Substitutions in a helical minibinder against a META domain-containing protein

The binder covers a face of β-strands and adjoining loops on a META domain-containing protein from a Cyclobacteriaceae bacterium. This surface is largely polar, with charged and hydrogen-bonding side chains around an exposed phenylalanine. All structures and changes in binding described here are computed from modelled complexes, and none is measured.

Target sequence: MNKLLVSLLAVTLFIGCKPDEPSITEVDWKLTLLNGKDYASLQQPITITFSPDNKVAGHAGCNRYFGSYKKSQAELSFSQMGATKMFCDGKMEIEDSFLKALAEVDRFVVSENKLRLQKGERILMEFAK

Starting binder, 82 residues: GEEEKKIIKPLKKEVNELQNKLENELAKIIEKELKKYVKEKLKEEPSEEEQEKIDLIIFHIAFIIADAIVNPIIQKIMKKLQ

Predicted starting complex, target first:
């Protein structure tokens, strides 16, 4: 038996059995960082939830927001975004910053407990479970 | 309050997190029923592109309705925790 052939078979089988990527869908992601500022202790968390049917929704500070996303490999973008239109004294600045940053996202990185949304290599925001 | 910060503040945070869960779950239910209703009312089968637009509109409406139901209740609860 040629040990090189056995080794090639073993490598092929190992490559075919890659660990699955952590899923971003069906998770209630809570904001921890936005534009370099810590928001992990907000009384009402800013959140994002991704549905398997390419829909996204969450709480943006004062209002609920909802829309579509596209995800392919490490690329991520949002489109067709809507929101409720309440006014909350003291919350509109963070809400506007969050929704503006969300519109700039073009990439993501995910681990078991952390989701990072980026524009290129620049980290725009991070979330935890 | 003396001990309010130790009990009430964490409870308010949990109520806010519950709001998000409730709205998401209610919106899923509303979305399912709206898709069924719209399918029953359509006279012609929509194109794939038309169906995507219909589904997006239903999704938006479902979340608007879910928020309209859940948010006032949560706000009343939060007022009682003041």
């Amino acid at each position: 038996m040629n040990k090189l052939l056995v080794s090639l078979l073993a490598v092929t089988l190992f490559i075919g059995c890659k660990p699955d990527e952590p899923s971003i869908t069906e998770v209630d992601w809570k904001l921890t960082l936005l534009n370099g500022k810590d928001y992990a202790s907000l009384q009402q968390p800013i959140t994002i939830t991704f549905s398997p049917d390419n829909k996204v929704a969450g709480h943006a500070g004062c209002n609920r927001y909802f829309g579509s996303y596209k995800k392919s490999q490490a690329e991520l973008s949002f489109s067709q975004m809507g929101a409720t239109k309440m006014f909350c004294d003291g919350k509109m600045e963070i809400e506007d910053s969050f929704l503006k940053a969300l519109a700039e996202v073009d990439r993501f990185v995910v681990s078991e407990n952390k989701l990072r949304l980026q524009k290129g290599e620049r980290i725009l925001m991070e979330f935890a479970k | 309050g003396e001990e309010e910060k130790k009990i009430i503040k964490p409870l308010k945070k949990e109520v806010n997190e519950l709001q998000n869960k409730l709205e998401n779950e209610l919106a899923k239910i509303i979305e399912k029923e709206l898709k069924k209703y719209v399918k029953e009312k359509l006279k012609e089968e929509p194109s794939e592109e038309e169906q995507e637009k219909i589904d997006l509109i239903i999704f938006h409406i479902a979340f608007i309705i879910a928020d309209a139901i859940v948010n006032p209740i949560i706000q009343k609860i939060m007022k009682k925790l003041q």

At the start, binder helix 1 runs from the target's Gln43 loop past Thr47 toward Glu26, while helix 2 lies over target Lys55 and Phe66. Both helices reach target Arg64. Each step modifies the current lead, initially this starting design, and is compared with it.

In step 1, the L56M variant is predicted to bind the target about equally. On helix 2, Leu56 rests against target Lys55 and Gln80. The similarly nonpolar methionine keeps Lys55 and trades Gln80 for Gly67 and Ser68, while binder Asn20 and Phe59 lose some packing. The starting design remains the current lead.

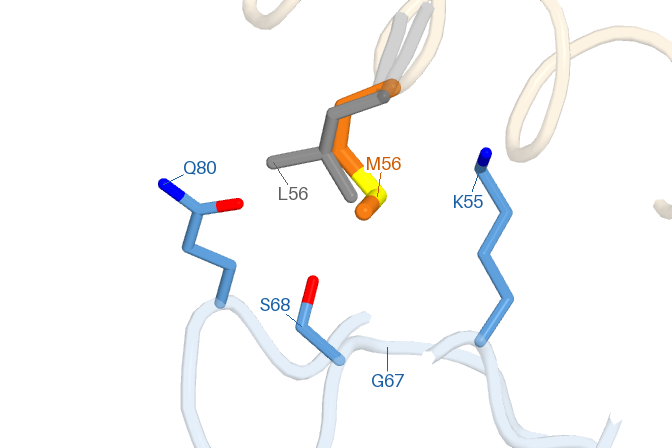
L56M is shown with the old side chain in gray, the new one in orange, and target Lys55, Gly67, Ser68 and Gln80 in blue. Throughout, dashed lines are the polar contacts of just the one model drawn; the text follows the consensus of the predictions, so the two can differ.

In step 2, the F63N variant gains a great deal of predicted affinity. Phe63, on helix 2, lies against target Ala57, Arg64 and Phe66. Asparagine keeps the Phe66 contact and forms a hydrogen bond to Arg64, which loses its bond to binder Asn20. A small amide plausibly suits the charged end of this arginine better than a bulky ring does. F63N is carried forward.

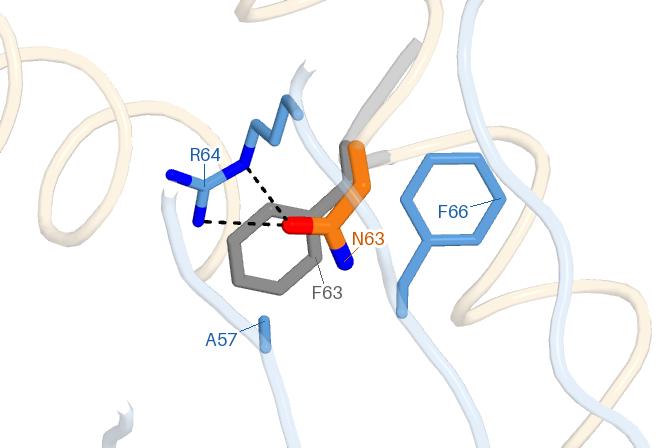
F63N is shown with target Ala57, Arg64 and Phe66.

In step 3, the N16K/N63D form is expected to grip the target far less tightly. In the current lead, Asn16 on helix 1 bonds to the backbone of target Gln43 and touches Gln44, and binder Asn63 bonds to target Arg64. Both neutral amides become charged groups. The variant cannot be placed reliably on the target, so its contacts are unknown, and it is dropped.

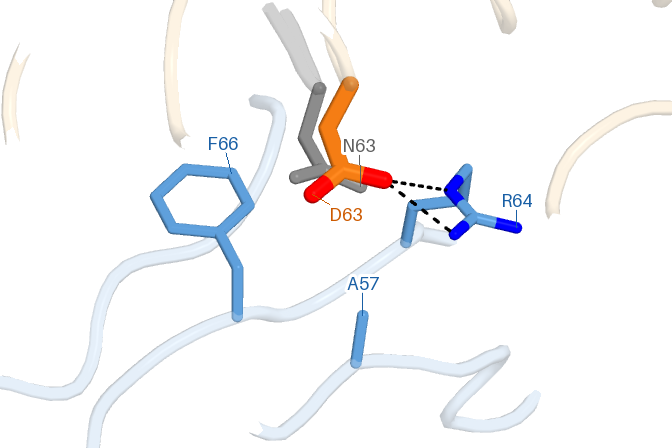
N63D is shown with target Ala57, Arg64 and Phe66.

In step 4, the K12F/E23K variant is predicted to bind worse. Glu23, on helix 1, forms a salt bridge with target Arg64 and a hydrogen bond to target His59. Lysine loses both and puts a positive charge beside the arginine, a likely but unisolated cause. Binder residue 12 only grazes target Gln43 in either form, and binder Lys9 loses its backbone bond to that residue. Neither substitution is kept.

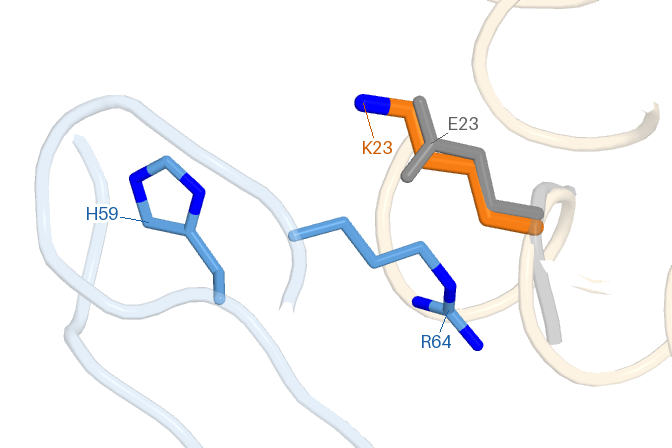
E23K is shown with target His59 and Arg64.

In step 5, the L56Y/F59K variant suffers a large loss of computed affinity. Binder Leu56 and Phe59 both lean on target Lys55, and Phe59 also meets target Val56 and Phe66. A lysine here might repel Lys55, but the variant has no dependable modelled position in which to check this. The current lead stands.

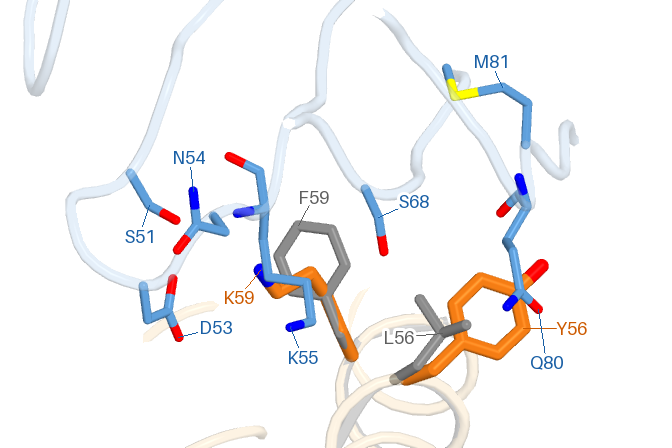
L56Y/F59K is shown laid onto the earlier design's pose, with target residues including Asp53, Lys55, Ser68 and Gln80.

In step 6, the L56M form, now with Asn63 in the binder, is modelled to grip just as tightly. Methionine keeps target Lys55 and Gln80 and adds Gly67 and Ser68. The wider contact brings no evident benefit, so leucine stays.

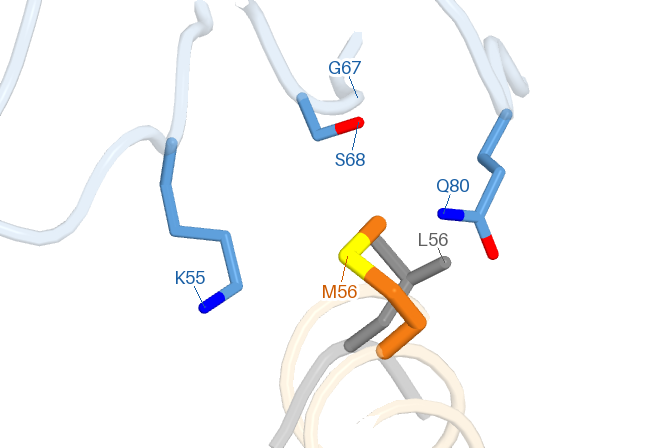
L56M is shown with target Lys55, Gly67, Ser68 and Gln80.

In step 7, the N16H variant is predicted to bind about equally. Histidine lies against target Gln43 and Gln44 but lacks asparagine's bond to the Gln43 backbone. Binder Lys12 settles against Gln43, and the hydrogen bond to target Asp28 passes from binder Asn20 to Asn24. These exchanges appear to balance, and the current lead is unchanged.

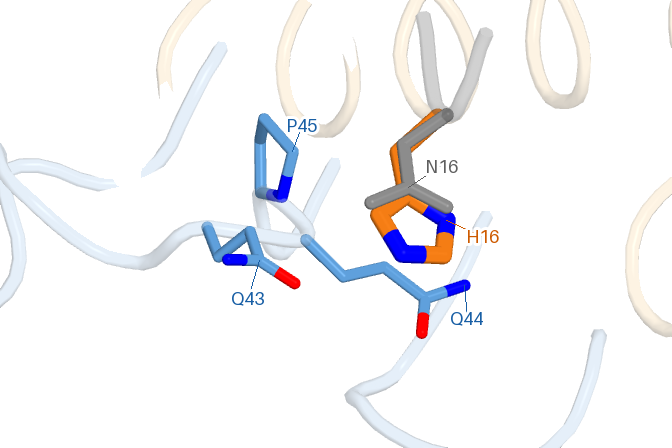
N16H is shown with target Gln43, Gln44 and Pro45.

In step 8, the H60S/N63D variant loses predicted affinity heavily. Both helix 2 positions still touch target Phe66, but serine lacks the hydrogen bond from His60 to the backbone of target Gln80. Aspartate turns the hydrogen bond with target Arg64 into a salt bridge. The lost backbone bond, or the cost of stripping water from a carboxylate, may outweigh that pairing. The variant is set aside.

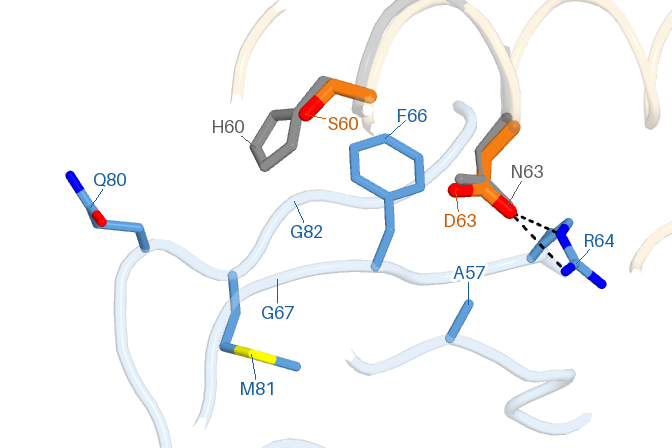
H60S/N63D is shown with target residues including Arg64, Phe66 and Gln80.

In step 9, the F59D/H60Q form is expected to grip less tightly. Aspartate keeps only target Lys55 from among the partners of Phe59. Glutamine touches target Phe66 without bonding to the Gln80 backbone, and a salt bridge from binder Lys35 to target Asp53 also disappears. Either substitution could be responsible, and neither is retained.

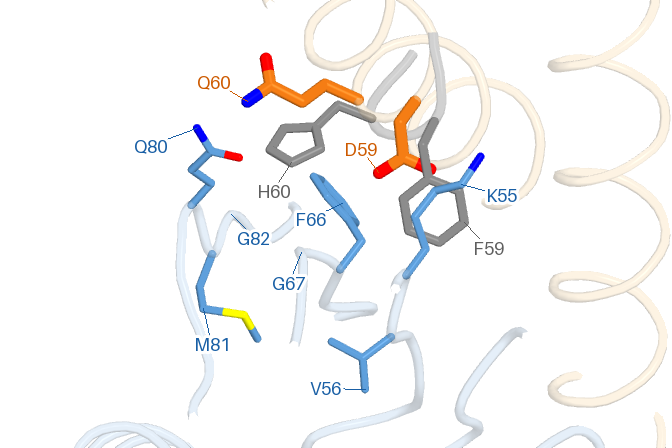
F59D/H60Q is shown with target residues including Lys55, Val56, Phe66 and Gln80.

In step 10, the F59N variant is predicted to bind about equally. Asparagine stays against target Lys55 and gives up Val56 and Phe66, which suggests that these contacts of the aromatic ring are dispensable. The current lead keeps Phe59.

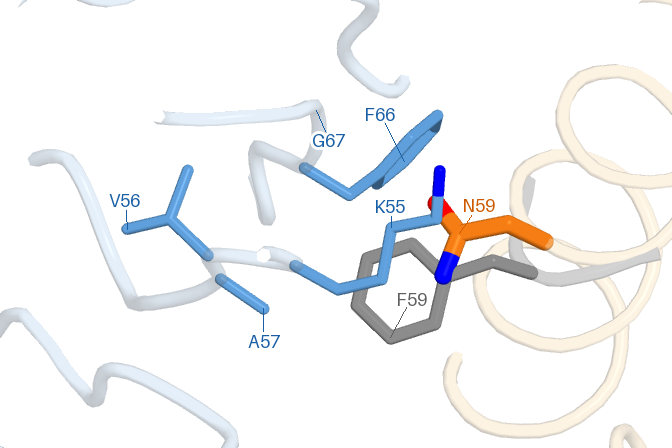
F59N is shown with target residues including Lys55, Val56 and Phe66.

In step 11, the F59V variant loses a great deal of computed affinity. Valine, like asparagine, touches only target Lys55, so the contacts do not explain the difference. Its β-branched shape may fit this helical position poorly. It is not kept.

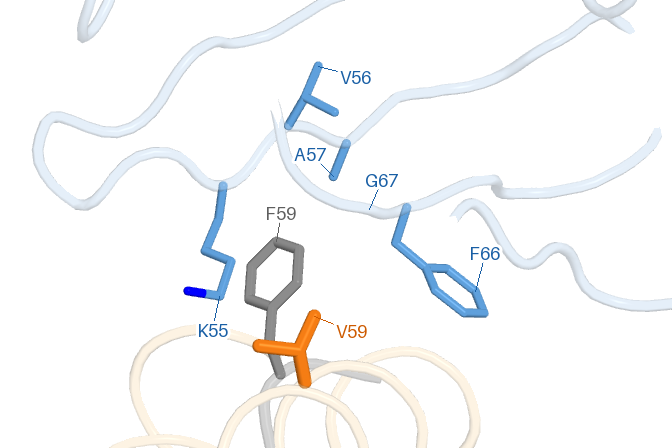
F59V is shown with target residues including Lys55, Val56 and Phe66.

In step 12, the F59D/H60F form is modelled to grip far less tightly. Aspartate again retains only target Lys55, and binder Lys35 again loses its salt bridge. Phenylalanine meets target Phe66 and Gly82 but has no side-chain group to bond with the Gln80 backbone. The variant differs from that of step 9 only at binder position 60, suggesting that a nonpolar ring suits this site less than a polar amide does. The current lead stands.

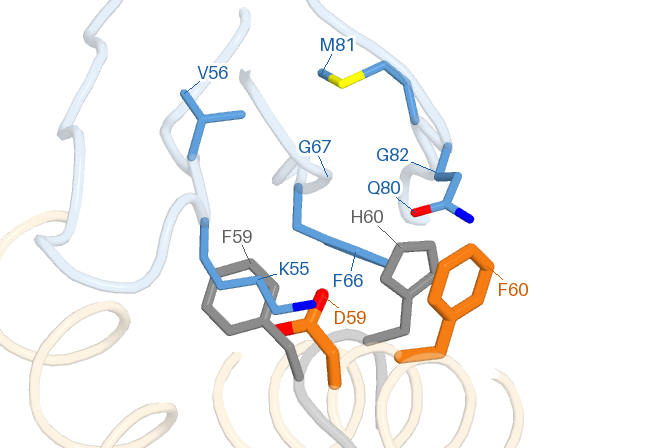
F59D/H60F is shown with target residues including Lys55, Phe66, Gln80 and Gly82.

In step 13, the E17D variant is predicted to bind about equally. Glu17, on helix 1, lies against target Lys30 and Pro45, whereas the shorter aspartate forms a salt bridge with Lys30. The trade appears even, and glutamate stays.

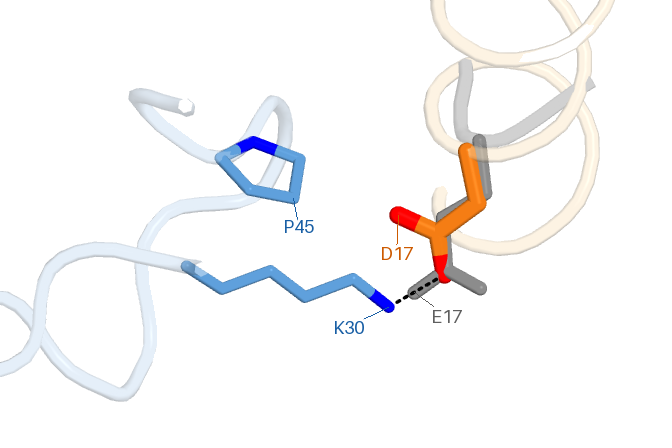
E17D is shown with target Lys30 and Pro45.

In step 14, the N20V/I64A variant loses predicted affinity. On helix 1, valine preserves packing with target Thr47 and His59 but cannot make the hydrogen bonds of Asn20 to target Asp28 and Thr47. On helix 2, alanine scarcely reaches target Phe66, which Ile64 contacts. Either loss could matter, although binder Asn24 picks up Asp28 and Glu23 gains packing with His59. The pair is dropped.

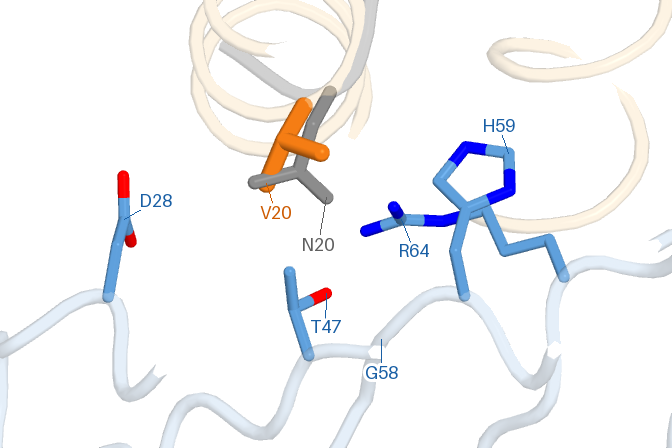
N20V is shown with target residues including Asp28, Thr47 and His59.

In step 15, the E45K/D67W form is expected to grip more tightly. On helix 2, tryptophan keeps the contacts of Asp67 with target Arg64 and Thr84 and extends to Met86, a suitable nonpolar partner for a large ring. Binder residue 45 sits in a loop and has no lasting target contact in either form. Tryptophan is thus the likelier contributor, though it is not tested alone. Both substitutions are carried forward.

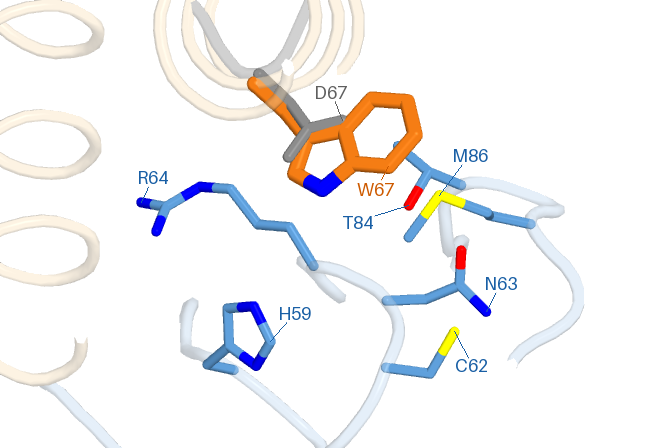
D67W is shown with target residues including Arg64, Thr84 and Met86.

In step 16, the W67H variant is predicted to bind about equally. Histidine touches target Arg64, Thr84 and Met86 as tryptophan does, and binder Asn71 also comes against Met86. A smaller ring seems sufficient, but Trp67 remains in the current lead.

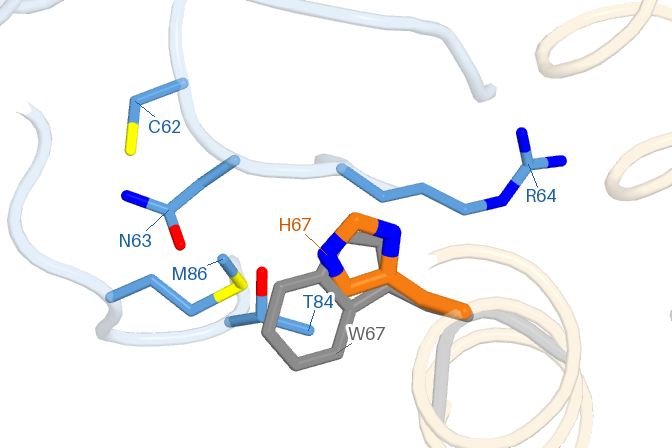
W67H is shown with target residues including Arg64, Thr84 and Met86.

In step 17, the K13R/N16H variant gains computed affinity. Lys13, on helix 1, only brushes the target loop from Ala40 to Gln43. Arginine, with its branched set of donors, bonds to the backbones of target Ala40 and Leu42 and rests on Pro45. His16 keeps contact with target Gln43 and Gln44 but drops the backbone bond. Binder Lys12 and Asn24 gain the contacts seen in step 7, while Lys9, Glu17 and Gln19 lose contacts with the target loop. Because N16H alone makes little difference on an earlier lead, arginine probably supplies the gain, perhaps with help from histidine. Both are carried forward.

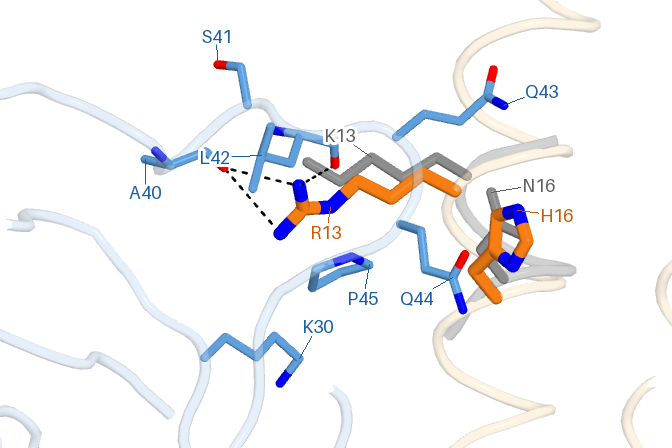
K13R/N16H is shown with target residues including Ala40, Leu42, Gln43, Gln44 and Pro45.

In step 18, the E23D/F59W form is modelled to grip just as tightly. Aspartate keeps the salt bridge to target Arg64 but no longer reaches target His59. Tryptophan spreads across target Lys55, Ala57, Phe66 and Gly67 and bonds to the backbones of Val56 and Gly67, while binder Lys9 regains its bond to target Gln43. The two substitutions may offset each other or may each matter little. Neither is adopted.

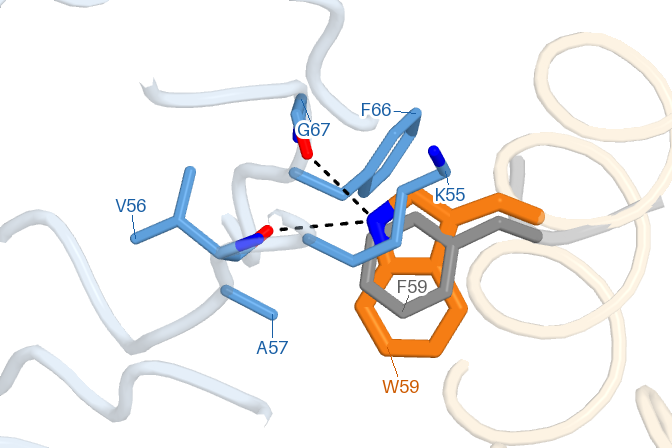
F59W is shown with target Lys55, Val56, Ala57, Phe66 and Gly67.

In step 19, the K12Y/Q19R variant is predicted to bind worse. On helix 1, tyrosine touches target Gln43 as Lys12 does, and arginine packs against and bonds to target His59, which Gln19 hardly reaches. Binder His16, however, loses its contact with Gln43. These changes do not clearly explain the decline, and the variant is dropped.

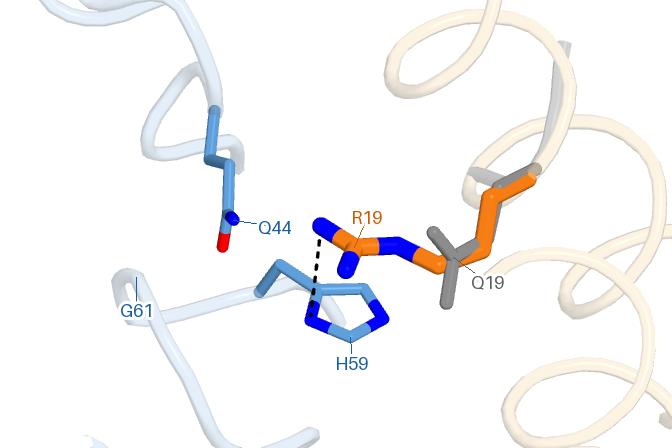
Q19R is shown with target Gln44, His59 and Gly61.

The best design overall is the lead from step 17, K13R/N16H/E45K/F63N/D67W. It is predicted to bind far better than the starting design, and its interface is modelled with confidence.

Final binder: GEEEKKIIKPLKREVHELQNKLENELAKIIEKELKKYVKEKLKEKPSEEEQEKIDLIIFHIANIIAWAIVNPIIQKIMKKLQ

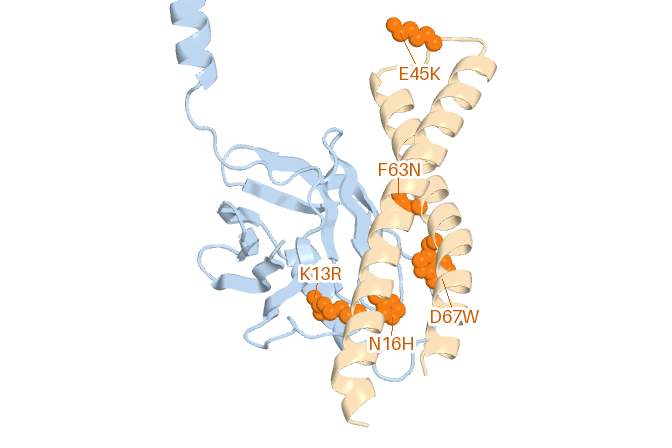
The whole final complex is shown with the target in pale blue, the binder in pale orange, and the side chains that differ from the start as orange spheres.

The predictions favor a binder that surrounds target Arg64 and Phe66 with a mix of hydrogen bonds and packing. On helix 2, the clearest preference is a small neutral amide at position 63. Paired substitutions also point to a ring at 67 that reaches target Met86, histidine at 60 for the target Gln80 backbone, and nonpolar bulk at 64. On helix 1, similarly indirect evidence favors arginine at 13 for the target's loop backbone, a hydrogen-bonding amide at 20, and an acid at 23 facing target Arg64. Binder positions 16, 17 and 56 tolerate histidine, aspartate and methionine respectively, and 59 accepts phenylalanine, asparagine or, alongside E23D, tryptophan. The predictions disfavor valine at binder position 59 and, on the evidence of paired changes only, a charge at 59, aspartate at 63, lysine at 23 and replacement of His60, especially by phenylalanine.